User: A glutamate sits on a loop of this target, next to a leucine. What is the protein, and what is the starting binder?

Expert: The target is an AlgX/AlgJ SGNH hydrolase-like domain-containing protein from an unclassified Okeania, possibly just one domain, and the binder is an antibody Fv. All structures and binding effects here are model predictions, so experiments might disagree.

User: These are the sequences.

Target: MKIFEELAEINRDKNSTLVVIYLPTRFDYYGNESDFWRQYLQVKLEKHNIIYLDLIAEFRKIIPNEKVETVFLEGDGHYSVFGNEFFANLLYENLLSMS

Starting Fv: VH: QVQLTESGPGLVAPSQSLSITCTVSGFSLTDYGVHWVRQPPGKGLEWLVVIDLDGGEKYNSALKSRLSISKDNSKSQVFLKMNSLQTDDTAMYYCARSNSMGYWGQGTTLTVSS VL: DIELTQSPATLSVTPGDSVSLSCRASQSVSIDLHWYQQKSHESPRLLIKYATSLESGIPSRFSGSGSGTDFTLSINSVETEDFGMYFCQQGGSTPRTFGGGTKLEIK

Folding the sequences together gives this model.
């Protein structure tokens, strides 16, 4: 939390907004192992008035189960070209709705 | 509908090379990776190699010196090559789609015998 | 390599019984653990992906649980078509590895 608090101070001093983004993994589609850590992070960031974006709910809603494997490369879990495009567009739409 | 079909030589002499082809339909090789897995008679499954949707390759390190994988996206074919075959390479060879392997071919038998 | 240890090696049951099959990984694979059924002279059939997700077309009597190193496949009320071999497989590291299997057989 200290790193995020320091970044928030720097951004406030520069009249800019800090946004923290959680990028979903393949496992976030199928499981909830990150839920505890993400909920902890959300609470702490909100207490410091830091905007937090978590794309998991929209990922599960928009991408059907049979297409999840097209989002990620095999073996190492990096995003495919489609996966990068999908999350970039999703992030863009979320940022627009904040204005 | 998703299908994978292996084709290979069936019988090969020791020290020779294996070439087997996985022909796929119902999906594009630009959207999904393909794995090769083998099963010796009466034994368990051994993972060999994967070729990713972007062409990236990951090998079982125990076999890497003898394996190569490639694909032709336009022909919907994935190719496995294995060199320096020995009798303990006798197995059923399967291709399978995706990391959770939900679609498998019926397999092709390789017998390595003189 | 991540070793997967399945137990028991053989499980003898009567149709209608409920059973649990164990898979233990030598190190954590998070939820990257999958369950397959294989009948004699057939290709493996995916049952459960990512520890708990039922594959499309698989009967709901199959379920999976666990994460990290300890995983369980459960079959509620075994049917005669369920007899065969069951394998777990991890995708958390290279090489991918399979367990040695559990044979489910009629008592």
């Amino acid at each position: 939390m200290k790193i995020f608090e320091e970044l928030a101070e720097i951004n406030r001093d520069k009249n800019s907004t800090l946004v923290v983004i959680y990028l979903p993994t393949r496992f976030d589609y199928y499981g909830n192992e990150s839920d505890f850590w993400r909920q902890y992070l959300q609470v702490k960031l909100e207490k410091h008035n830091i905007i937090y974006l978590d794309l998991i709910a929209e990922f599960r809603k928009i991408i059907p189960n049979e297409k999840v494997e097209t989002v990620f490369l095999e073996g190492d879990g990096h995003y495919s070209v489609f996966g990068n495009e999908f999350f970039a567009n999703l992030l863009y739409e979320n940022l627009l709705s904040m204005s | 509908q998703v299908q994978l079909t292996e084709s290979g030589p069936g019988l090969v002499a020791p020290s020779q090379s294996l070439s087997i082809t996985c022909t796929v339909s119902g999906f594009s090789l630009t959207d999904y990776g393909v794995h090769w897995v083998r099963q010796p008679p009466g034994k368990g499954l051994e993972w060999l190699v994967v070729i990713d949707l972007d062409g990236g390759e990951k090998y079982n390190s125990a076999l890497k010196s003898r394996l190569s994988i490639s694909k032709d996206n336009s022909k919907s074919q994935v190719f496995l090559k294995m060199n320096s075959l020995q009798t303990d390479d006798t197995a059923m060879y399967y291709c399978a789609r995706s990391n959770s392997m939900g679609y498998w071919g019926q397999g092709t038998t390789l017998t390595v015998s003189s | 390599d991540i070793e997967l240890t399945q137990s028991p090696a053989t499980l003898s049951v009567t149709p209608g019984d409920s059973v649990s099959l164990s898979c233990r990984a030598s190190q954590s694979v998070s939820i990257d653990l999958h369950w397959y059924q294989q009948k004699s002279h057939e290709s493996p059939r995916l049952l459960i992906k990512y520890a708990t997700s039922l594959e499309s077309g698989i009967p709901s009597r199959f379920s999976g649980s666990g994460s990290g190193t300890d995983f369980t496949l459960s079959i509620n009320s075994v049917e005669t078509e369920d007899f065969g071999m069951y394998f777990c497989q991890q995708g958390g590291s290279t090489p991918r590895t399979f367990g040695g299997g559990t044979k489910l057989e009629i008592k």

Numbering is sequential along each chain. Antibody residues carry VH or VL, and the rest, like that glutamate, Glu74, are the target's. Each mutant is compared with the parent, the best design so far.

Take leucine in place of VL Lys49, which touches Tyr30 and hydrogen-bonds to Asn65, and serine in place of VL Thr52, which grazes Tyr30. What is the expected affinity change?

Expert: A decrease. Leucine still touches Tyr30 but cannot hydrogen-bond to Asn65, a plausible cost. Serine makes no lasting contact.

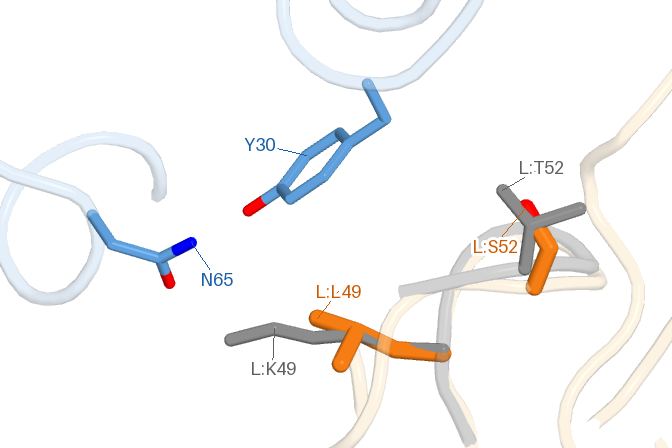
Leucine and serine in place of VL Lys49 and Thr52 near Tyr30 and Asn65, with old side chains gray, new ones orange and the target blue. These views use one predicted model apiece and draw its polar contacts as dashes; only those that persist from model to model count as bonds in the text.

User: VL Ile31 contacts Phe27, Tyr30 and Glu33. VL Tyr50 lies against Arg26, Phe27 and Tyr30, hydrogen-bonding to Arg26 and Glu69. Would leucine and arginine, respectively, tighten or loosen the grip?

Expert: Loosen it greatly, the prediction says. No reliable pose emerges. Arginine beside Arg26 may be repelled.

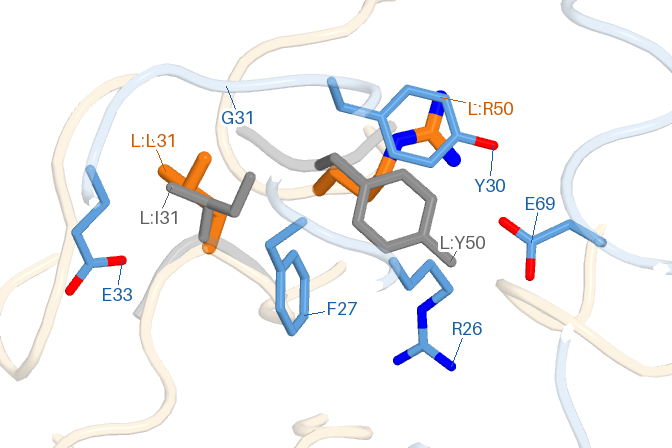
Leucine and arginine in place of VL Ile31 and Tyr50, near Arg26, Phe27 and Tyr30.

User: Would tryptophan in place of VL Tyr50, with histidine in place of VH Tyr32, bind differently? The latter tyrosine touches Glu69 and Thr70 and bonds to Glu66's backbone.

Expert: Yes, far more weakly in the model, with no dependable pose. Tryptophan may be too bulky, or histidine too short.

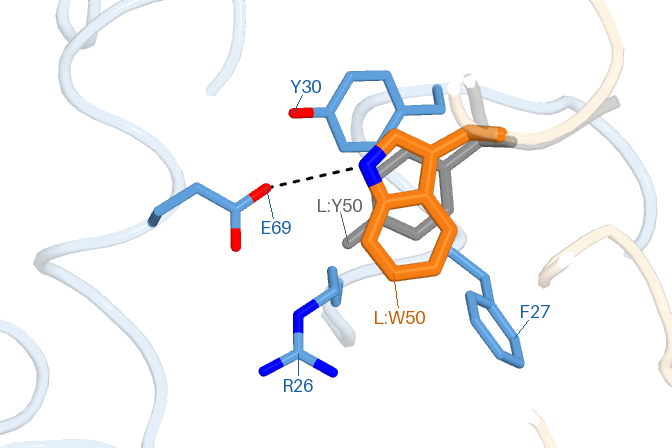
Tryptophan in place of VL Tyr50, near Arg26, Phe27 and Tyr30.

User: VH Ser98 touches Glu69, VH Asn99 bonds through its backbone to Glu74, and VL Ser53 grazes Tyr30. Do aspartate, tyrosine and histidine, respectively, affect binding?

Expert: Yes, they strengthen predicted binding, and this becomes the parent. Tyrosine reaches Arg26 and Phe27, its backbone bonding to Glu69 and Glu74. Histidine bonds to Tyr30's backbone. The added ring contacts may outweigh aspartate's like charge beside Glu69 and VL Tyr50's lost bond to it.

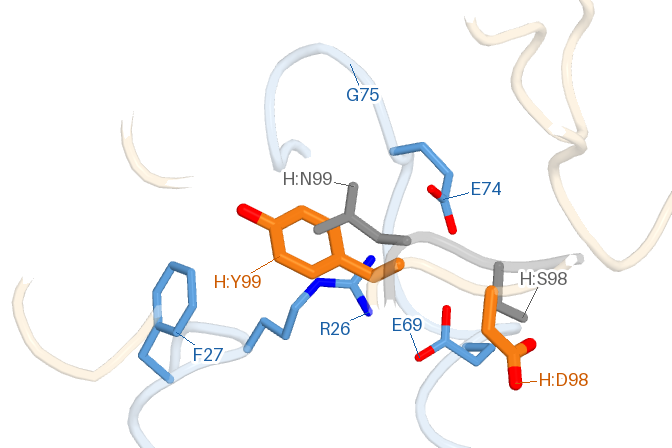
Aspartate and tyrosine in place of VH Ser98 and Asn99, near Arg26, Phe27, Glu69 and Glu74.

User: With methionine in place of VL Ile31 and glutamate in place of VL Asp32, both touching Phe27, is the binder stronger or weaker?

Expert: Much weaker, as modelled. Methionine misses Tyr30, glutamate has no stable contact, and VH Tyr99 leaves Phe27. Longer side chains may fit this aromatic patch poorly.

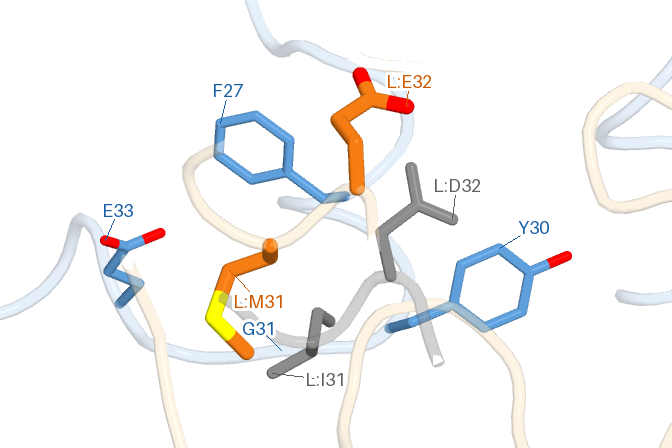
Methionine and glutamate in place of VL Ile31 and Asp32, near Phe27, Tyr30 and Glu33.

User: Should tyrosine in place of VH Leu53, which touches Leu73 and Ser80, and phenylalanine in place of VH Tyr99, against Arg26 and Phe27, keep, gain or lose binding?

Expert: They are expected to lose a great deal. Tyrosine bonds to Ser80 but leaves Leu73, while phenylalanine trades Phe27 for Phe72 and its neighbors. The abandoned hydrophobic contacts may matter more.

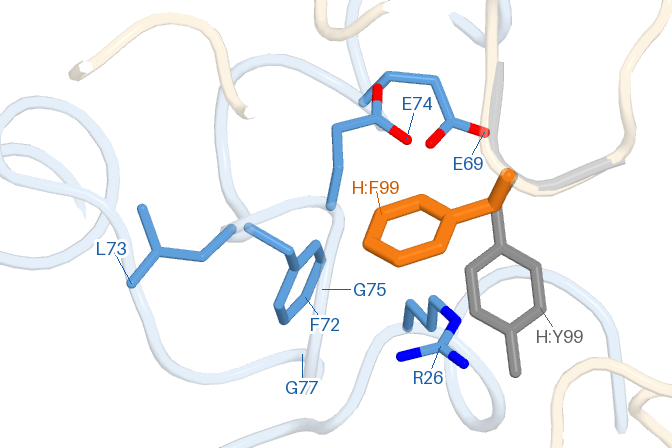
Phenylalanine in place of VH Tyr99, near Arg26, Phe72, Leu73 and Glu74.

User: VL Asp32 and VL Tyr50 both touch Phe27. How does affinity change with tyrosine and asparagine, respectively?

Expert: Predicted affinity falls sharply, and no credible pose remains. Asparagine probably cannot cover what the ring covered.

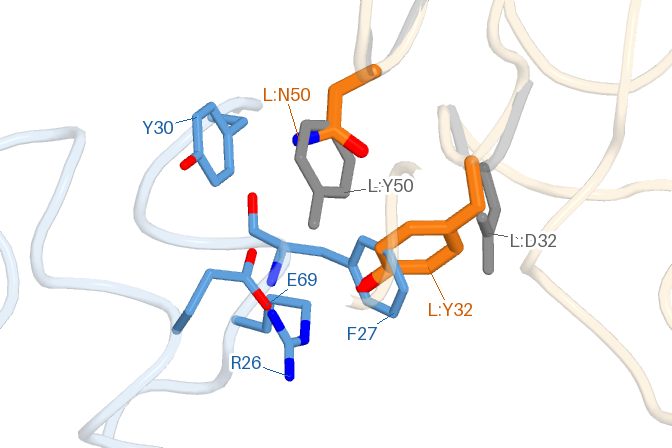
Tyrosine and asparagine in place of VL Asp32 and Tyr50, overlaid on the parent's pose near Arg26, Phe27 and Tyr30.

User: Would glutamate and histidine in place of that same pair tighten or loosen the grip?

Expert: Loosen it drastically in the prediction, leaving the pose uncertain. This glutamate also appears in an earlier weakened mutant, so histidine cannot take sole blame.

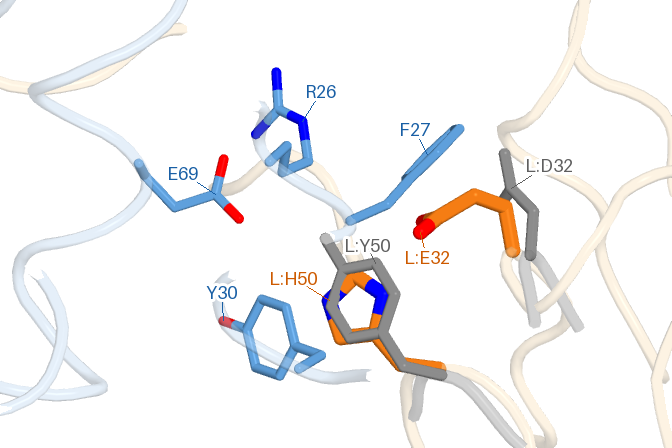
Glutamate and histidine in place of VL Asp32 and Tyr50, near Arg26, Phe27 and Tyr30.

User: Would phenylalanine in place of VL Tyr50 and asparagine in place of VH Tyr99 bind differently? Both old rings meet Arg26 and Phe27.

Expert: Yes, far more weakly by prediction, without a trustworthy pose. The starting design docks with that asparagine, so the lost VL hydroxyl may matter, though it is never tested alone.

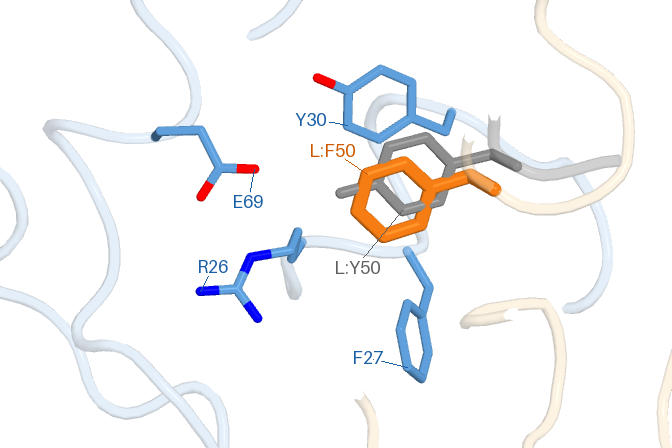
Phenylalanine in place of VL Tyr50, near Arg26, Phe27 and Tyr30.

User: VH Asp31 grazes Glu69 and Thr70, and VH Lys58 touches Gly75. Do threonine and serine, respectively, do anything?

Expert: Not really; the computed effect is neutral, and the parent stays. Threonine rests on Thr70 and serine just brushes Gly75, suggesting peripheral positions.

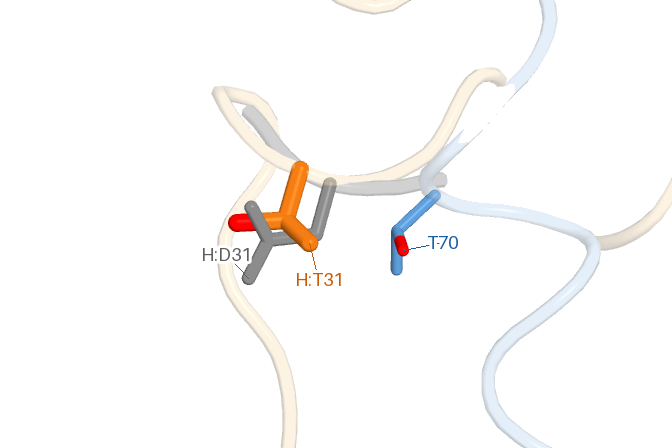
Threonine in place of VH Asp31, near Thr70.

User: Take serine in place of VH Gly33, which grazes Glu74, and glycine in place of VH Asp54, which touches Leu73. Stronger or weaker?

Expert: Stronger, as predicted, and both carry forward. Glycine only skims Leu73. Serine hydrogen-bonds to Glu74, which gains a salt bridge with VL Arg96 while losing bonds to VH His35 and VH Tyr99. The new partners may suit its negative charge better.

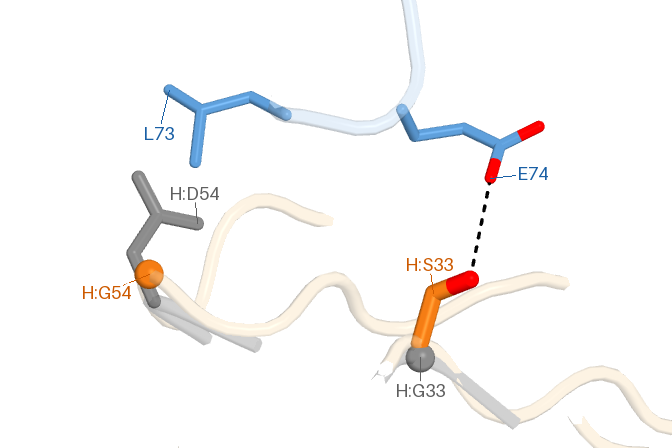
Serine and glycine in place of VH Gly33 and Asp54, near Leu73 and Glu74.

User: VH Val50 touches Glu74, and VL Arg96 forms that bridge. Would alanine and histidine, respectively, keep, gain or lose binding?

Expert: A large loss is expected. Alanine falls out of contact, and histidine offers just a hydrogen bond, probably leaving Glu74 less enclosed and its charge less compensated.

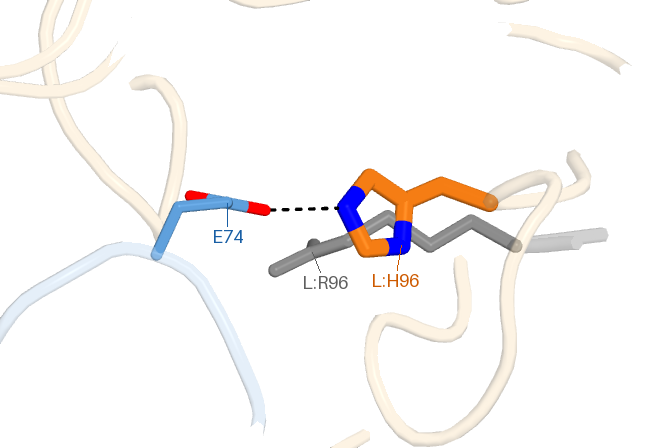
Histidine in place of VL Arg96, near Glu74.

User: VH Ser33 bonds to Glu74, VH Asp98 lies against Glu69, and VL Ser30 grazes Glu33. What affinity change is expected from tyrosine, lysine and arginine, respectively?

Expert: A decrease. Tyrosine bonds to Arg26 and the loop backbone, lysine touches Glu69, and arginine forms a salt bridge with Glu33. Yet VH Tyr99 loses side-chain contact with Phe27 and Glu74, perhaps crowded by the new ring.

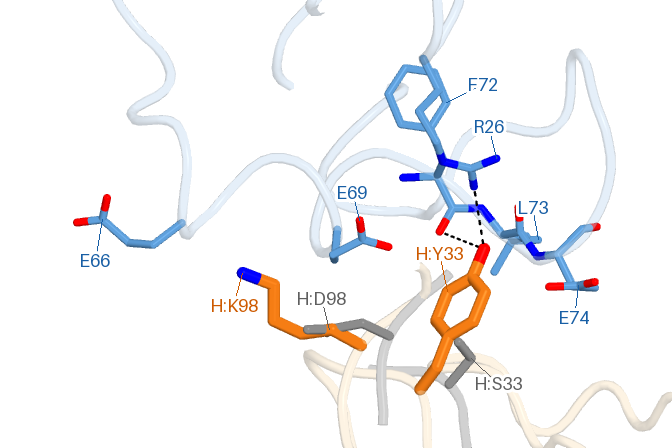
Tyrosine and lysine in place of VH Ser33 and Asp98, near Arg26, Glu69 and Glu74.

User: Would arginine in place of both VH His35, now just brushing Glu74, and VL Leu54, which has no lasting contact, tighten or loosen the grip?

Expert: Tighten it in the model, giving a new parent. VH Arg35 adds a second salt bridge to Glu74, the likely reason, since VL Arg54 stays off the target. VH Lys58 also meets Glu74, while VL His53 loses its hydrogen bond.

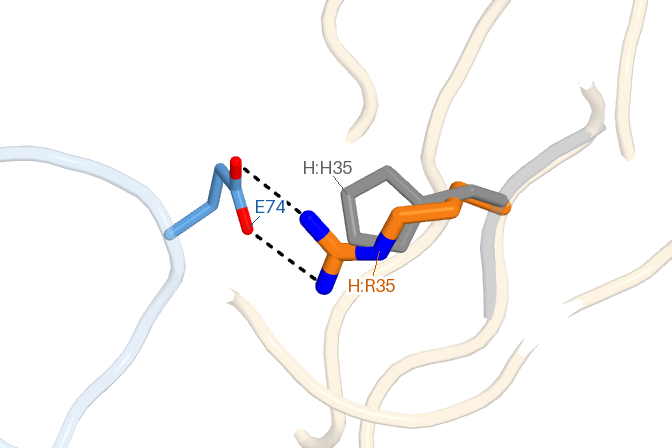
Arginine in place of VH His35, near Glu74.

User: VH Asp52 contacts Leu73 and Glu74, VH Tyr99 touches Arg26, Phe27 and Glu74, and VL His53 touches Tyr30. Would histidine, arginine and glutamine, respectively, bind differently?

Expert: Yes, predicted binding is much weaker. Histidine and glutamine preserve those contacts, but arginine keeps only Arg26, where like charges probably repel.

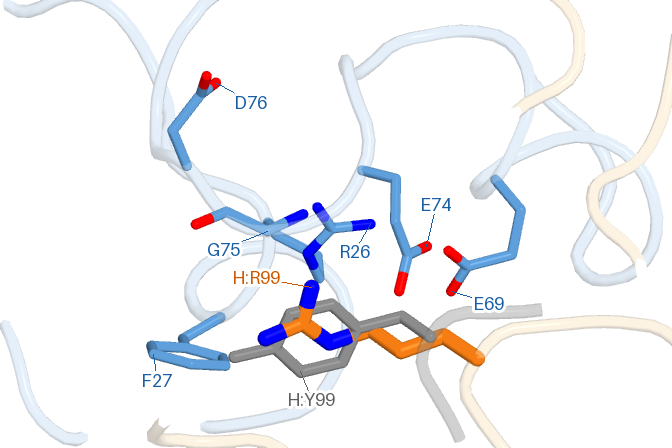
Arginine in place of VH Tyr99, near Arg26, Phe27 and Glu74.

User: Do lysine in place of VH Arg35 and glycine in place of VL Arg96, both bridging to Glu74, affect binding?

Expert: Yes, they greatly weaken modelled binding. Neither holds a contact, and VH Asp52 loses its bond to Glu74's backbone. Positive charge alone seems insufficient here.

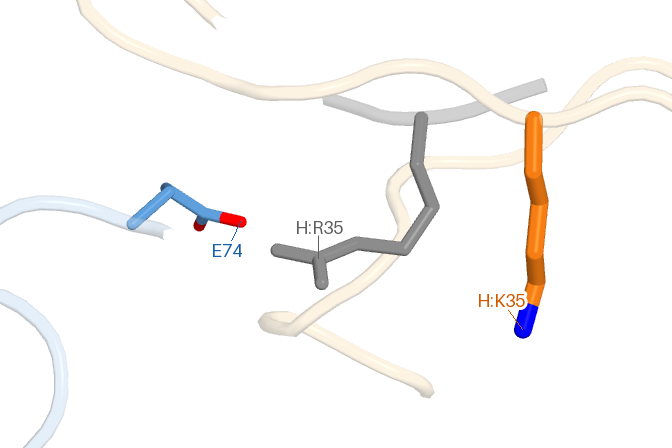
Lysine in place of VH Arg35, near Glu74.

User: Which design is best overall?

Expert: The current parent, predicted to bind far better than the start. It gains VH Ser33, Arg35, Gly54, Asp98 and Tyr99, and VL His53 and Arg54.

Final Fv: VH: QVQLTESGPGLVAPSQSLSITCTVSGFSLTDYSVRWVRQPPGKGLEWLVVIDLGGGEKYNSALKSRLSISKDNSKSQVFLKMNSLQTDDTAMYYCARDYSMGYWGQGTTLTVSS VL: DIELTQSPATLSVTPGDSVSLSCRASQSVSIDLHWYQQKSHESPRLLIKYATHRESGIPSRFSGSGSGTDFTLSINSVETEDFGMYFCQQGGSTPRTFGGGTKLEIK

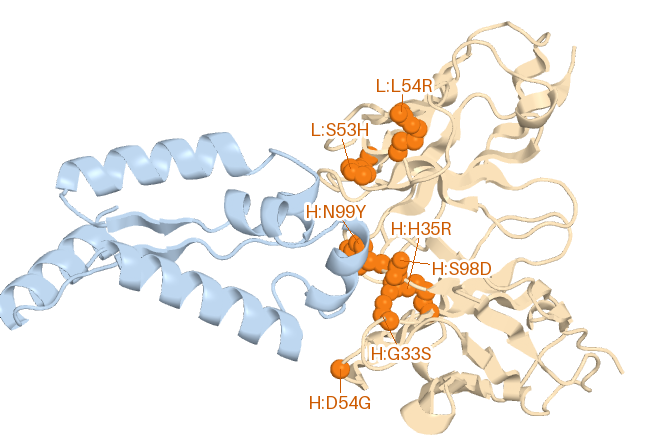
The final complex, with the target pale blue, the binder pale orange and changed side chains as orange spheres.

User: What does this target want from a binder?

Expert: Changes come in groups, so individual roles are inferred. The predictions favor two arginines, VH Arg35 and VL Arg96, pairing with Glu74, with VH Val50 alongside and a small side chain at VH 33.

On the Arg26, Phe27 and Tyr30 patch, they favor tyrosines at VL 50 and VH 99, flanked by VL Ile31 and Asp32. VH Leu53 supplies hydrophobic contact with Leu73, while VH Tyr32 and VL Lys49 supply hydrogen bonds to Glu66 and Asn65.

They disfavor positive charge facing Arg26, longer side chains at VL 31 and 32, shortening Glu74's arginine partners, and replacing either central tyrosine, even with another ring.